A binder for this site on a PRD domain-containing protein from Bacillales had to cope with a surface of mixed chemistry. Lysines and glutamates projected from helices alongside a tryptophan, a methionine and small aliphatic residues, and polar loops lay at the margins. Covering the nonpolar groups meant also accommodating the charges around them.

The target sequence was: MDTLLERLEILEKSNVITENAKAICSKVIEQFVDEENASRYSMLITHLAMAVTRIERNETVYSPPDIIMNEVYLSSHFPAAVEKVAMIEKWMNGNFPEEERKFLYMHFVNVLSKP

The starting antibody Fv was: VH: EVQLVQSGAEVKKPGASVKVSCKASGYDITDYIMYWVRQAPGQGLEWIGEINLGKRRTNFNEKFKSRATLTVDTSTSTAYLELSSLRSEDTAVYYCARLSKEDYWGQGTLVTVSS VL: DIQMTQSPSSLSASVGDRVTITCKASQNIHYFLAWFQQKPGKAPKGLIYSATSLESGVPSRFSGSGSGTDFTLTISSLQPEDFATYYCQQDLNNKITFGQGTKVEIK

In silico complex, binder last:
Amino acid sequence: MDTLLERLEILEKSNVITENAKAICSKVIEQFVDEENASRYSMLITHLAMAVTRIERNETVYSPPDIIMNEVYLSSHFPAAVEKVAMIEKWMNGNFPEEERKFLYMHFVNVLSKP
Amino acid sequence: EVQLVQSGAEVKKPGASVKVSCKASGYDITDYIMYWVRQAPGQGLEWIGEINLGKRRTNFNEKFKSRATLTVDTSTSTAYLELSSLRSEDTAVYYCARLSKEDYWGQGTLVTVSS
Amino acid sequence: DIQMTQSPSSLSASVGDRVTITCKASQNIHYFLAWFQQKPGKAPKGLIYSATSLESGVPSRFSGSGSGTDFTLTISSLQPEDFATYYCQQDLNNKITFGQGTKVEIK
């Protein structure tokens, strides 16, 4: 828990992520992350912070490979992943580009698949 | 479809407690934060607090922290606000709300505190 | 706590008028601002989230603008069903605050 927040603070302080990216990720931690699942969210939170920052800086990414996304789309957790991303989009100015949304779906499916 | 249905109006004496219920249907109550807001007659909206079931956490407006309790019964999908040591200024309409992907509000519960 | 200050407290306008309501935050809240409409005897209804985005089913005559500390709700052509009280709301931190409200009355 505190490790995720400390990482965000370091990234923001060094200008790797924006203040808004840190604010959005802090909100995600508050709503989705607890002591039991914090380690599972580590990669997702870092990726989200970078994604929001890229969007604000008008930077883009390549989509994940289709073979990976086919697995993601077939997951029983995919509907829940879509809902989580939609909740985050409500805190953003605008929506994630599709390339970024695909990475977030992949991360959420992975996090939600843990027993 | 998402619905939030609250318990009926209450009349209380100063010093008593009140417990307002909010039954959620159409979604999994454990996936979202439940917010509680009140509105005194002729006044604006005032946030009381929120409960995050997934994290088993509550956050309160400091004004209410010593007197308010937020709970959820997951077996009945019902959230509760309990407010103790009632005063005449606690006379208000009390709302539960889900303020996330789409905003849903309960119909409101009038609590009247009078001698 | 983050204070949210709305202006004006009330206004009167005619059907077809352009109406603007402002909301100022006591500190930078980025885009963590929503606008709500409330009619007498009813629960509030979400209009705008994330400062500029319309809620589903909200007419396009409503728009939001701004970021940081200064925000505006605009109704481009006021309709009879738009007279109501409007609230801004911030949710940047774990503690929500509302503006005091702006009552829009039809002349």

All structures and changes in binding described here came from computation, not experiment. Antibody residues carry the prefix H: (heavy) or L: (light) and are numbered sequentially along each chain; target residues have no prefix. Each round was built on, and compared with, the best design so far, called the template.

Round 1 changed H:tyrosine 35 to phenylalanine and L:phenylalanine 32 to glutamine. H:Tyr35 had only grazed Gln31, whereas L:Phe32, in CDR-L1, lay against Ala23, Ile24, Lys27 and Trp91. The variant ranked about level with the template and was not kept. H:Phe35 made no lasting contact, while L:Gln32 hydrogen-bonded to Asn20, Lys27 and the Trp91 backbone. These polar bonds may have offset the lost aromatic packing.

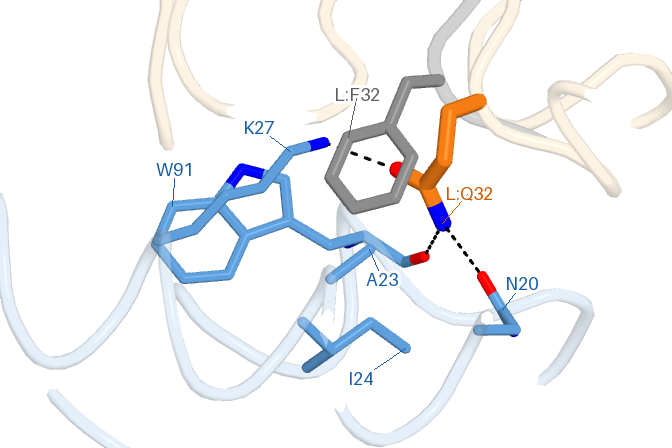
L:phenylalanine 32 to glutamine near Ala23, Ile24, Lys27 and Trp91, with the old side chain in gray, the new one in orange and target residues in blue. In every panel, a dashed line is a polar contact in that particular model; the text follows the consensus of the predictions, so the two can differ.

In round 2, the replacements were L:serine 53 to lysine, in CDR-L2, and L:asparagine 93 to serine, in CDR-L3. Neither original residue had engaged the target consistently. The pair ranked higher and became the template. L:Lys53 lay along Gly94 and hydrogen-bonded to the backbones of Glu89, Met92 and Gly94, while L:Ser93 merely brushed Lys27. Carbonyls exposed at a helix end suit a long, positive donor, making the lysine the likelier contributor, although it was not tested alone.

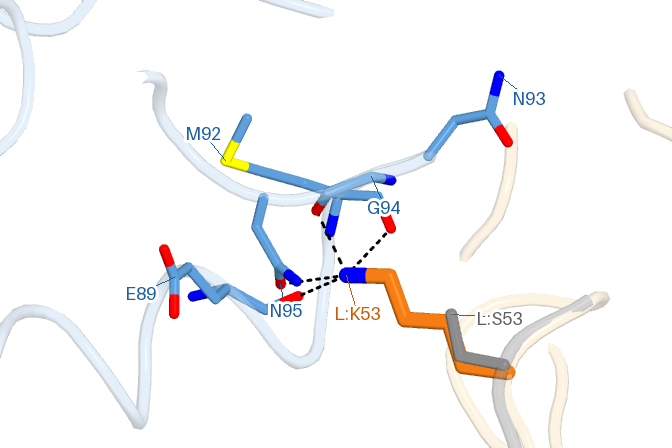
L:serine 53 to lysine beside Glu89, Met92 and Gly94.

Round 3 combined H:leucine 99 to glutamine with L:tyrosine 31 to aspartate. The backbone of H:Leu99, in CDR-H3, had bonded to Lys90, and L:Tyr31 had both rested on and hydrogen-bonded to Asn93. This design ranked far lower. H:Gln99 only skimmed Lys27 and Gln31, and L:Asp31 touched Asn93 without bonding to it. Either lost bond could have contributed.

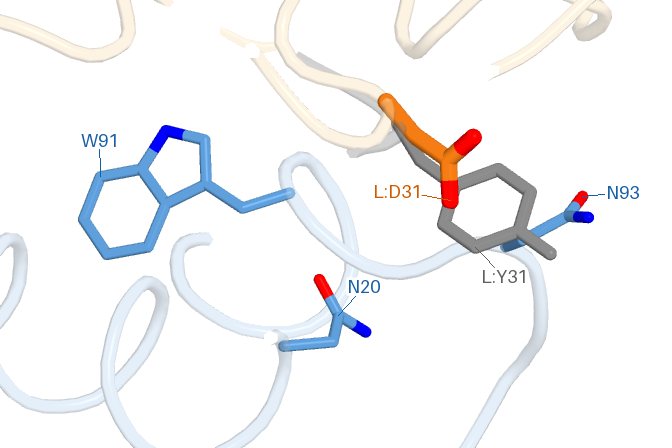
L:tyrosine 31 to aspartate near Asn20, Trp91 and Asn93.

Round 4 took L:serine 50 to aspartate and L:aspartate 91 to tyrosine. L:Ser50 had hydrogen-bonded to the backbones of Lys90 and Met92, and L:Asp91 had used its own backbone to bond to Lys27. The combination was expected to hurt severely, and no reliable binding geometry emerged. A carboxylate facing backbone carbonyls, or a bulky ring at L:91, might have been responsible.

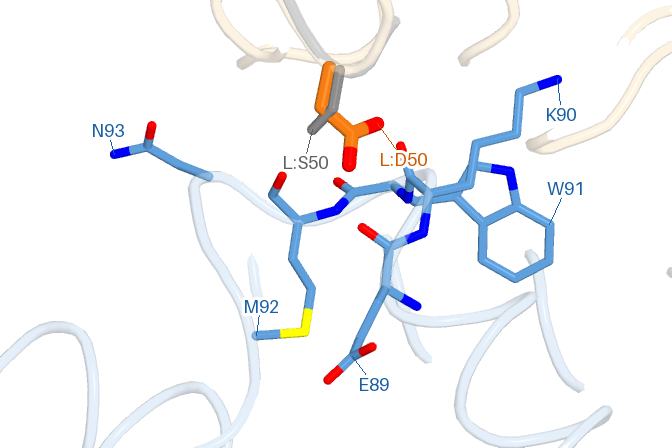
L:serine 50 to aspartate, overlaid on the template's pose, near Lys90, Trp91 and Met92.

The replacements in round 5 were H:serine 100 to tyrosine and L:phenylalanine 32 to isoleucine. H:Ser100 had bonded to Lys90 through its backbone, and L:Phe32 had covered the patch around Ala23 and Trp91. Together they ranked lower. H:Tyr100 kept the bond and added contacts with Met87 and the Glu83 backbone, but L:Ile32 retained only Trp91. Reduced coverage of that patch may have outweighed the additions.

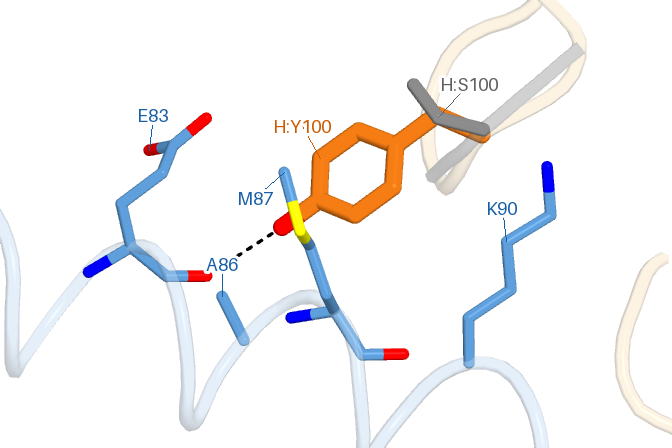
H:serine 100 to tyrosine near Glu83, Ala86, Met87 and Lys90.

Round 6 changed L:phenylalanine 32 to glycine and L:aspartate 91 to proline, two positions that had both contacted Lys27, by ring and by backbone respectively. The variant ranked much lower and could not be placed on the target with confidence. Glycine offered no side chain to cover the patch, and proline may have distorted CDR-L3.

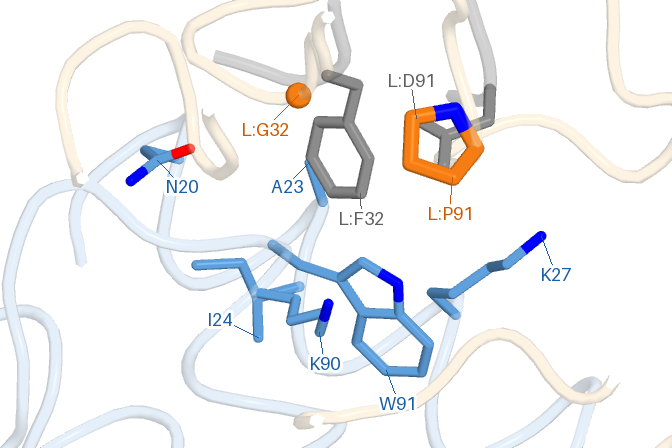
L:phenylalanine 32 to glycine and L:aspartate 91 to proline near Ala23, Ile24, Lys27 and Trp91.

Round 7 made a single replacement, L:tyrosine 31 to serine, at the residue that hydrogen-bonded to Asn93. It was expected to hurt. L:Ser31 still touched Asn93, but the bond was gone, suggesting that a hydroxyl here needed the reach of the tyrosine ring.

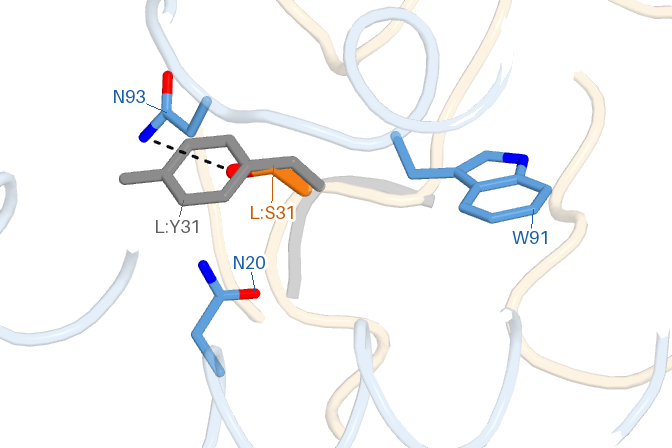
L:tyrosine 31 to serine near Asn20, Trp91 and Asn93.

In round 8, H:serine 100 to aspartate accompanied L:tyrosine 31 to isoleucine. The original residues had bonded to Lys90 and Asn93, respectively. The design fell far below the template in rank, and its pose was too uncertain to interpret. Isoleucine could not supply the tyrosine's hydrogen bond, and aspartate placed negative charge near Glu83; both were possible causes.

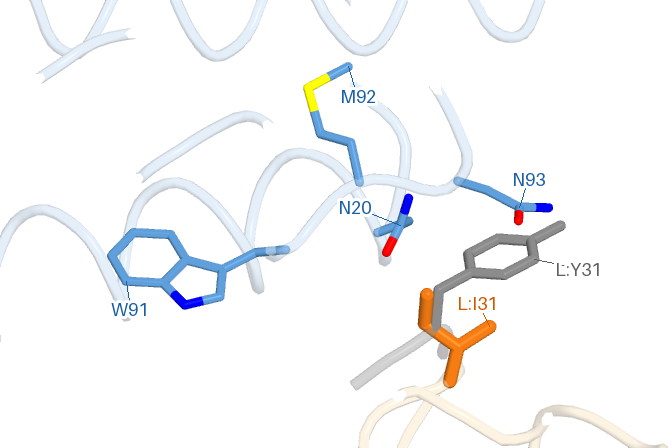
L:tyrosine 31 to isoleucine near Asn20, Met92 and Asn93.

Round 9 paired H:serine 100 to threonine with L:serine 50 to asparagine. Both serines had bonded to Lys90, and L:Ser50 also to the Met92 backbone. These modest enlargements were expected to hurt greatly, and the model gave no dependable pose. Since aspartate at L:50 had accompanied a similar result, tight space there was a plausible explanation.

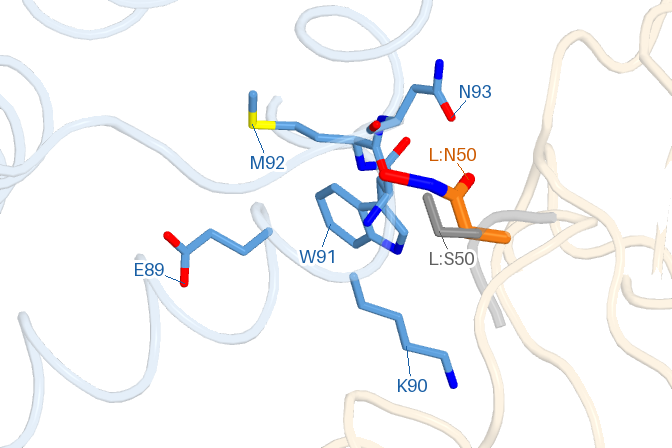
L:serine 50 to asparagine near Lys90, Trp91 and Met92.

Round 10 again changed H:serine 100 to threonine, now with L:tyrosine 31 to phenylalanine, at the partners of Lys90 and Asn93. The result ranked lower. H:Thr100 kept the backbone bond and touched Met87, while L:Phe31 met Asn93 without a hydrogen bond, again pointing to the tyrosine hydroxyl. Because threonine permitted a defined pose here, L:Asn50 became the stronger suspect in round 9.

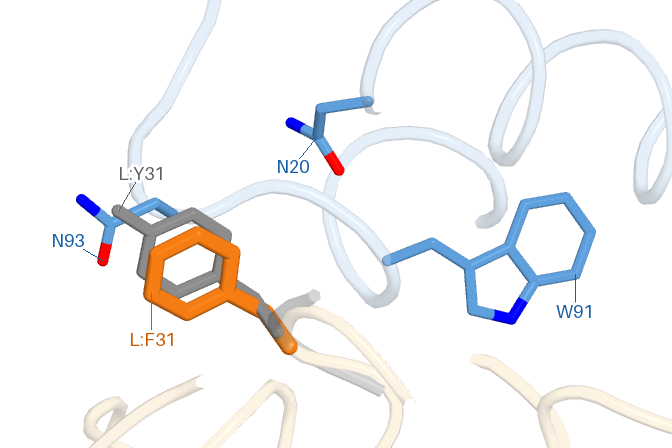
L:tyrosine 31 to phenylalanine near Asn20, Trp91 and Asn93.

Round 11 introduced H:asparagine 52 to aspartate, in CDR-H2, and L:aspartate 91 to serine. H:Asn52 had made only glancing contact with Glu30 and Gln31, and the L:Asp91 backbone had bonded to Lys27. The pair was expected to help, and both were carried forward. H:Asp52 remained peripheral and L:Ser91 preserved the backbone bond. Elsewhere, L:Glu55 formed a salt bridge with Lys90, and H:Glu50 no longer sat close to Glu30. Eased repulsion may have mattered, but the contacts did not reveal which replacement was responsible.

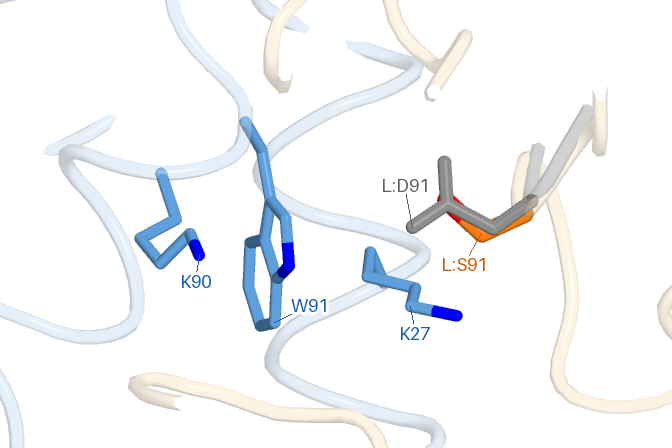
L:aspartate 91 to serine near Lys27, Lys90 and Trp91.

Round 12 changed only H:leucine 99 to tyrosine. In this template the leucine had no persistent contact with the target. The variant ranked higher and was adopted. H:Tyr99 nestled against Gln31, Met87 and Lys90 and hydrogen-bonded to Trp91. Its ring apparently filled space that leucine had left open while delivering a hydroxyl to a polar partner, enough to outweigh the loss of the L:Glu55 salt bridge.

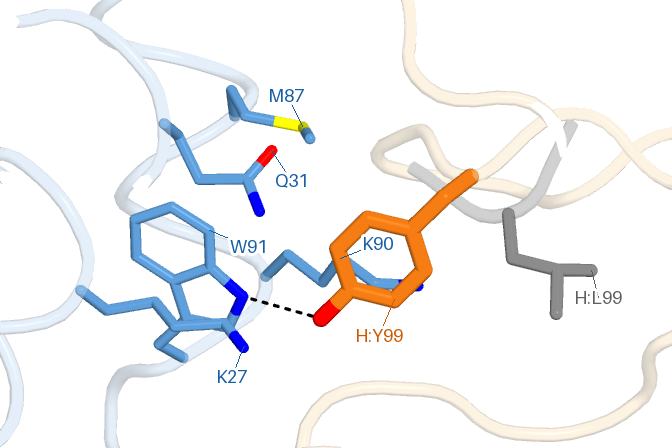
H:leucine 99 to tyrosine among Gln31, Met87, Lys90 and Trp91.

Round 13 returned H:tyrosine 99 to leucine and L:lysine 53 to serine. The tyrosine had occupied the space beside Met87 and Trp91, and the lysine had bonded to Asn95 and the backbones of Glu89 and Gly94. The double reversion ranked lower. Neither shorter residue held a contact, and L:Tyr31 lost its bond to Asn93. This agreed with round 12 but did not isolate the lysine's share.

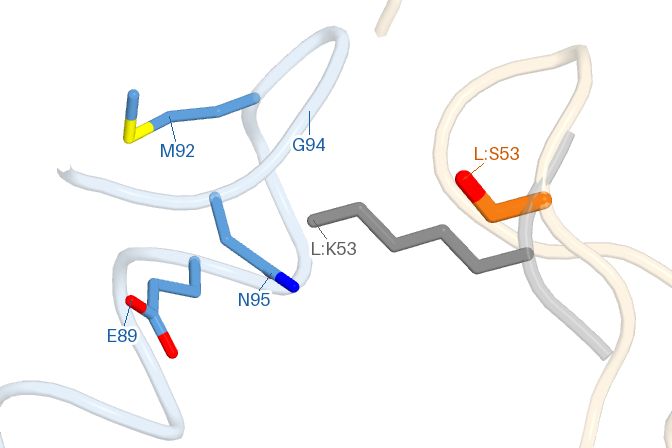
L:lysine 53 to serine near Glu89, Gly94 and Asn95.

In round 14, the replacements were L:histidine 30 to aspartate and L:serine 91 to glutamate. L:His30 had rested against Glu19, Asn20 and Ala23, and L:Ser91 had maintained the backbone bond to Lys27. The added acids were expected to hurt. L:Asp30 kept contact with Asn20 but faced Glu19, a probable repulsion. L:Glu91 retained the backbone bond and formed a salt bridge with Lys90, but H:Asp103 lost its own, so one ion pair seemingly just displaced another.

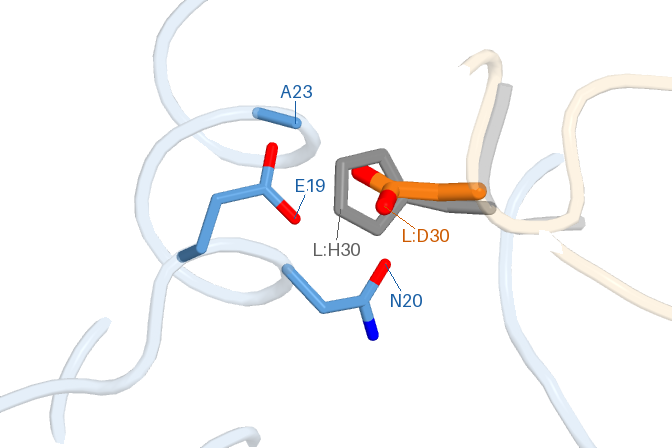
L:histidine 30 to aspartate beside Glu19, Asn20 and Ala23.

Round 15 changed H:tyrosine 99 to proline and H:lysine 101 to tyrosine. H:Tyr99 had contacted Gln31, Met87, Lys90 and Trp91, while H:Lys101 had touched Ala86 and paired with Glu89. A steep drop in rank followed. H:Pro99 no longer engaged the target, and H:Tyr101 kept Ala86 and gained a backbone bond to Lys90 but could not form the ion pair. The H:Asp103 salt bridge also vanished, suggesting a broader disturbance of CDR-H3.

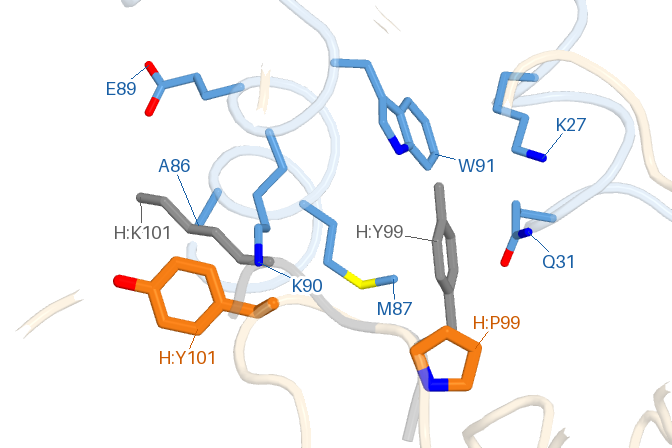
H:tyrosine 99 to proline and H:lysine 101 to tyrosine near Met87, Glu89, Lys90 and Trp91.

Round 16 took H:isoleucine 33 to leucine and H:arginine 57 to leucine. The originals had only brushed Gln31 and Glu30, respectively. The ranking was essentially unchanged, and the template stood. H:Leu33 stayed in light contact with Gln31 and H:Leu57 made none that lasted, consistent with both positions being marginal.

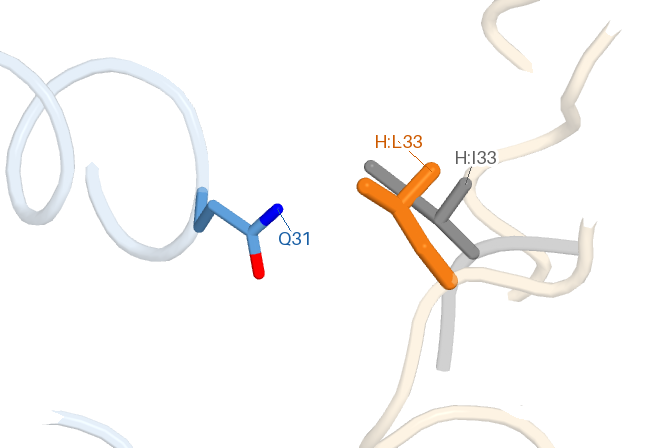
H:isoleucine 33 to leucine beside Gln31.

Round 17 combined H:aspartate 52 to asparagine with L:leucine 92 to tyrosine. H:Asp52 had been in slight contact with Gln31, and L:Leu92 with Ala23 and Lys27. This pair ranked higher and was retained. H:Asn52 hydrogen-bonded to the Gln31 backbone, for which its amide could supply a donor that aspartate lacked. L:Tyr92 bonded to Lys27 through its backbone, so any role of the ring remained unexplained, and neither replacement could be credited alone.

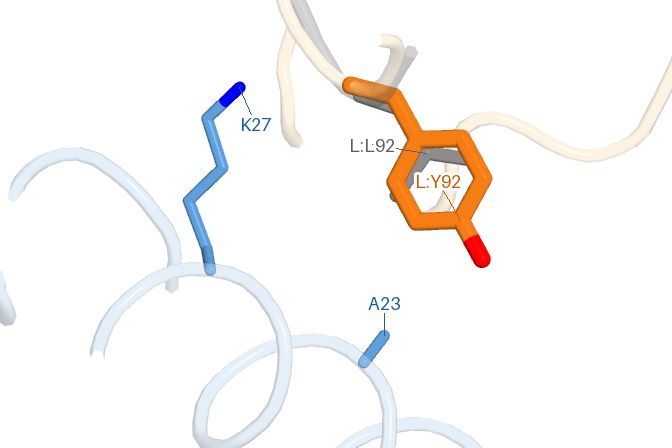
L:leucine 92 to tyrosine near Ala23 and Lys27.

The round 17 design was the best overall, ranking far higher than the start with a confidently predicted interface. It differed from the start by H:Tyr99, L:Lys53, L:Ser91, L:Tyr92 and L:Ser93, H:52 having returned to asparagine.

Its sequence was: VH: EVQLVQSGAEVKKPGASVKVSCKASGYDITDYIMYWVRQAPGQGLEWIGEINLGKRRTNFNEKFKSRATLTVDTSTSTAYLELSSLRSEDTAVYYCARYSKEDYWGQGTLVTVSS VL: DIQMTQSPSSLSASVGDRVTITCKASQNIHYFLAWFQQKPGKAPKGLIYSATKLESGVPSRFSGSGSGTDFTLTISSLQPEDFATYYCQQSYSNKITFGQGTKVEIK

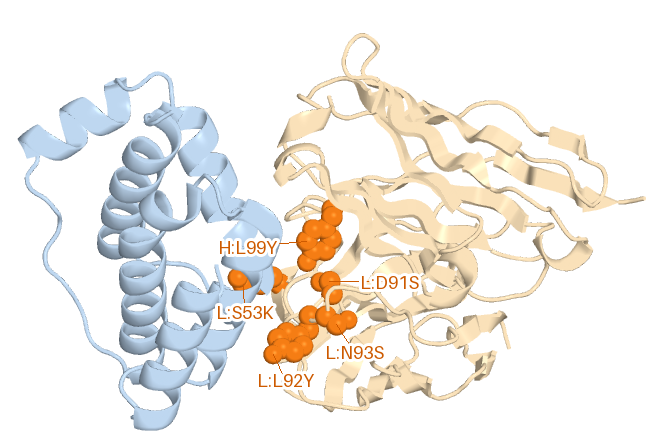
The whole final complex, with the target in pale blue, the binder in pale orange and side chains that differ from the start as orange spheres.

Overall, the predictions favored tyrosines able both to pack and to hydrogen-bond: H:Tyr99 among Gln31, Met87, Lys90 and Trp91, and L:Tyr31 at Asn93. These were the only positions tested singly. Paired replacements supported a long, positive donor at L:53 for the backbone around Glu89 to Gly94, and a small serine at L:50. They also supported phenylalanine, or possibly glutamine, at L:32 over Ala23 and Trp91. Lys27 was held by the backbone of L:91 to L:93, with serine preferred at L:91, and H:Asn52 and H:Lys55 bonded to the target backbone around Gln31. The favored design kept H:Ser100 and H:Asp103 at Lys90, H:Lys101 opposite Glu89, and L:His30 beside Glu19. The changes to avoid, mostly inferred from pairs, were an acid facing Glu19, enlargement of L:50 or L:91, proline at H:99 or L:91, glycine or isoleucine at L:32, and loss of either key tyrosine.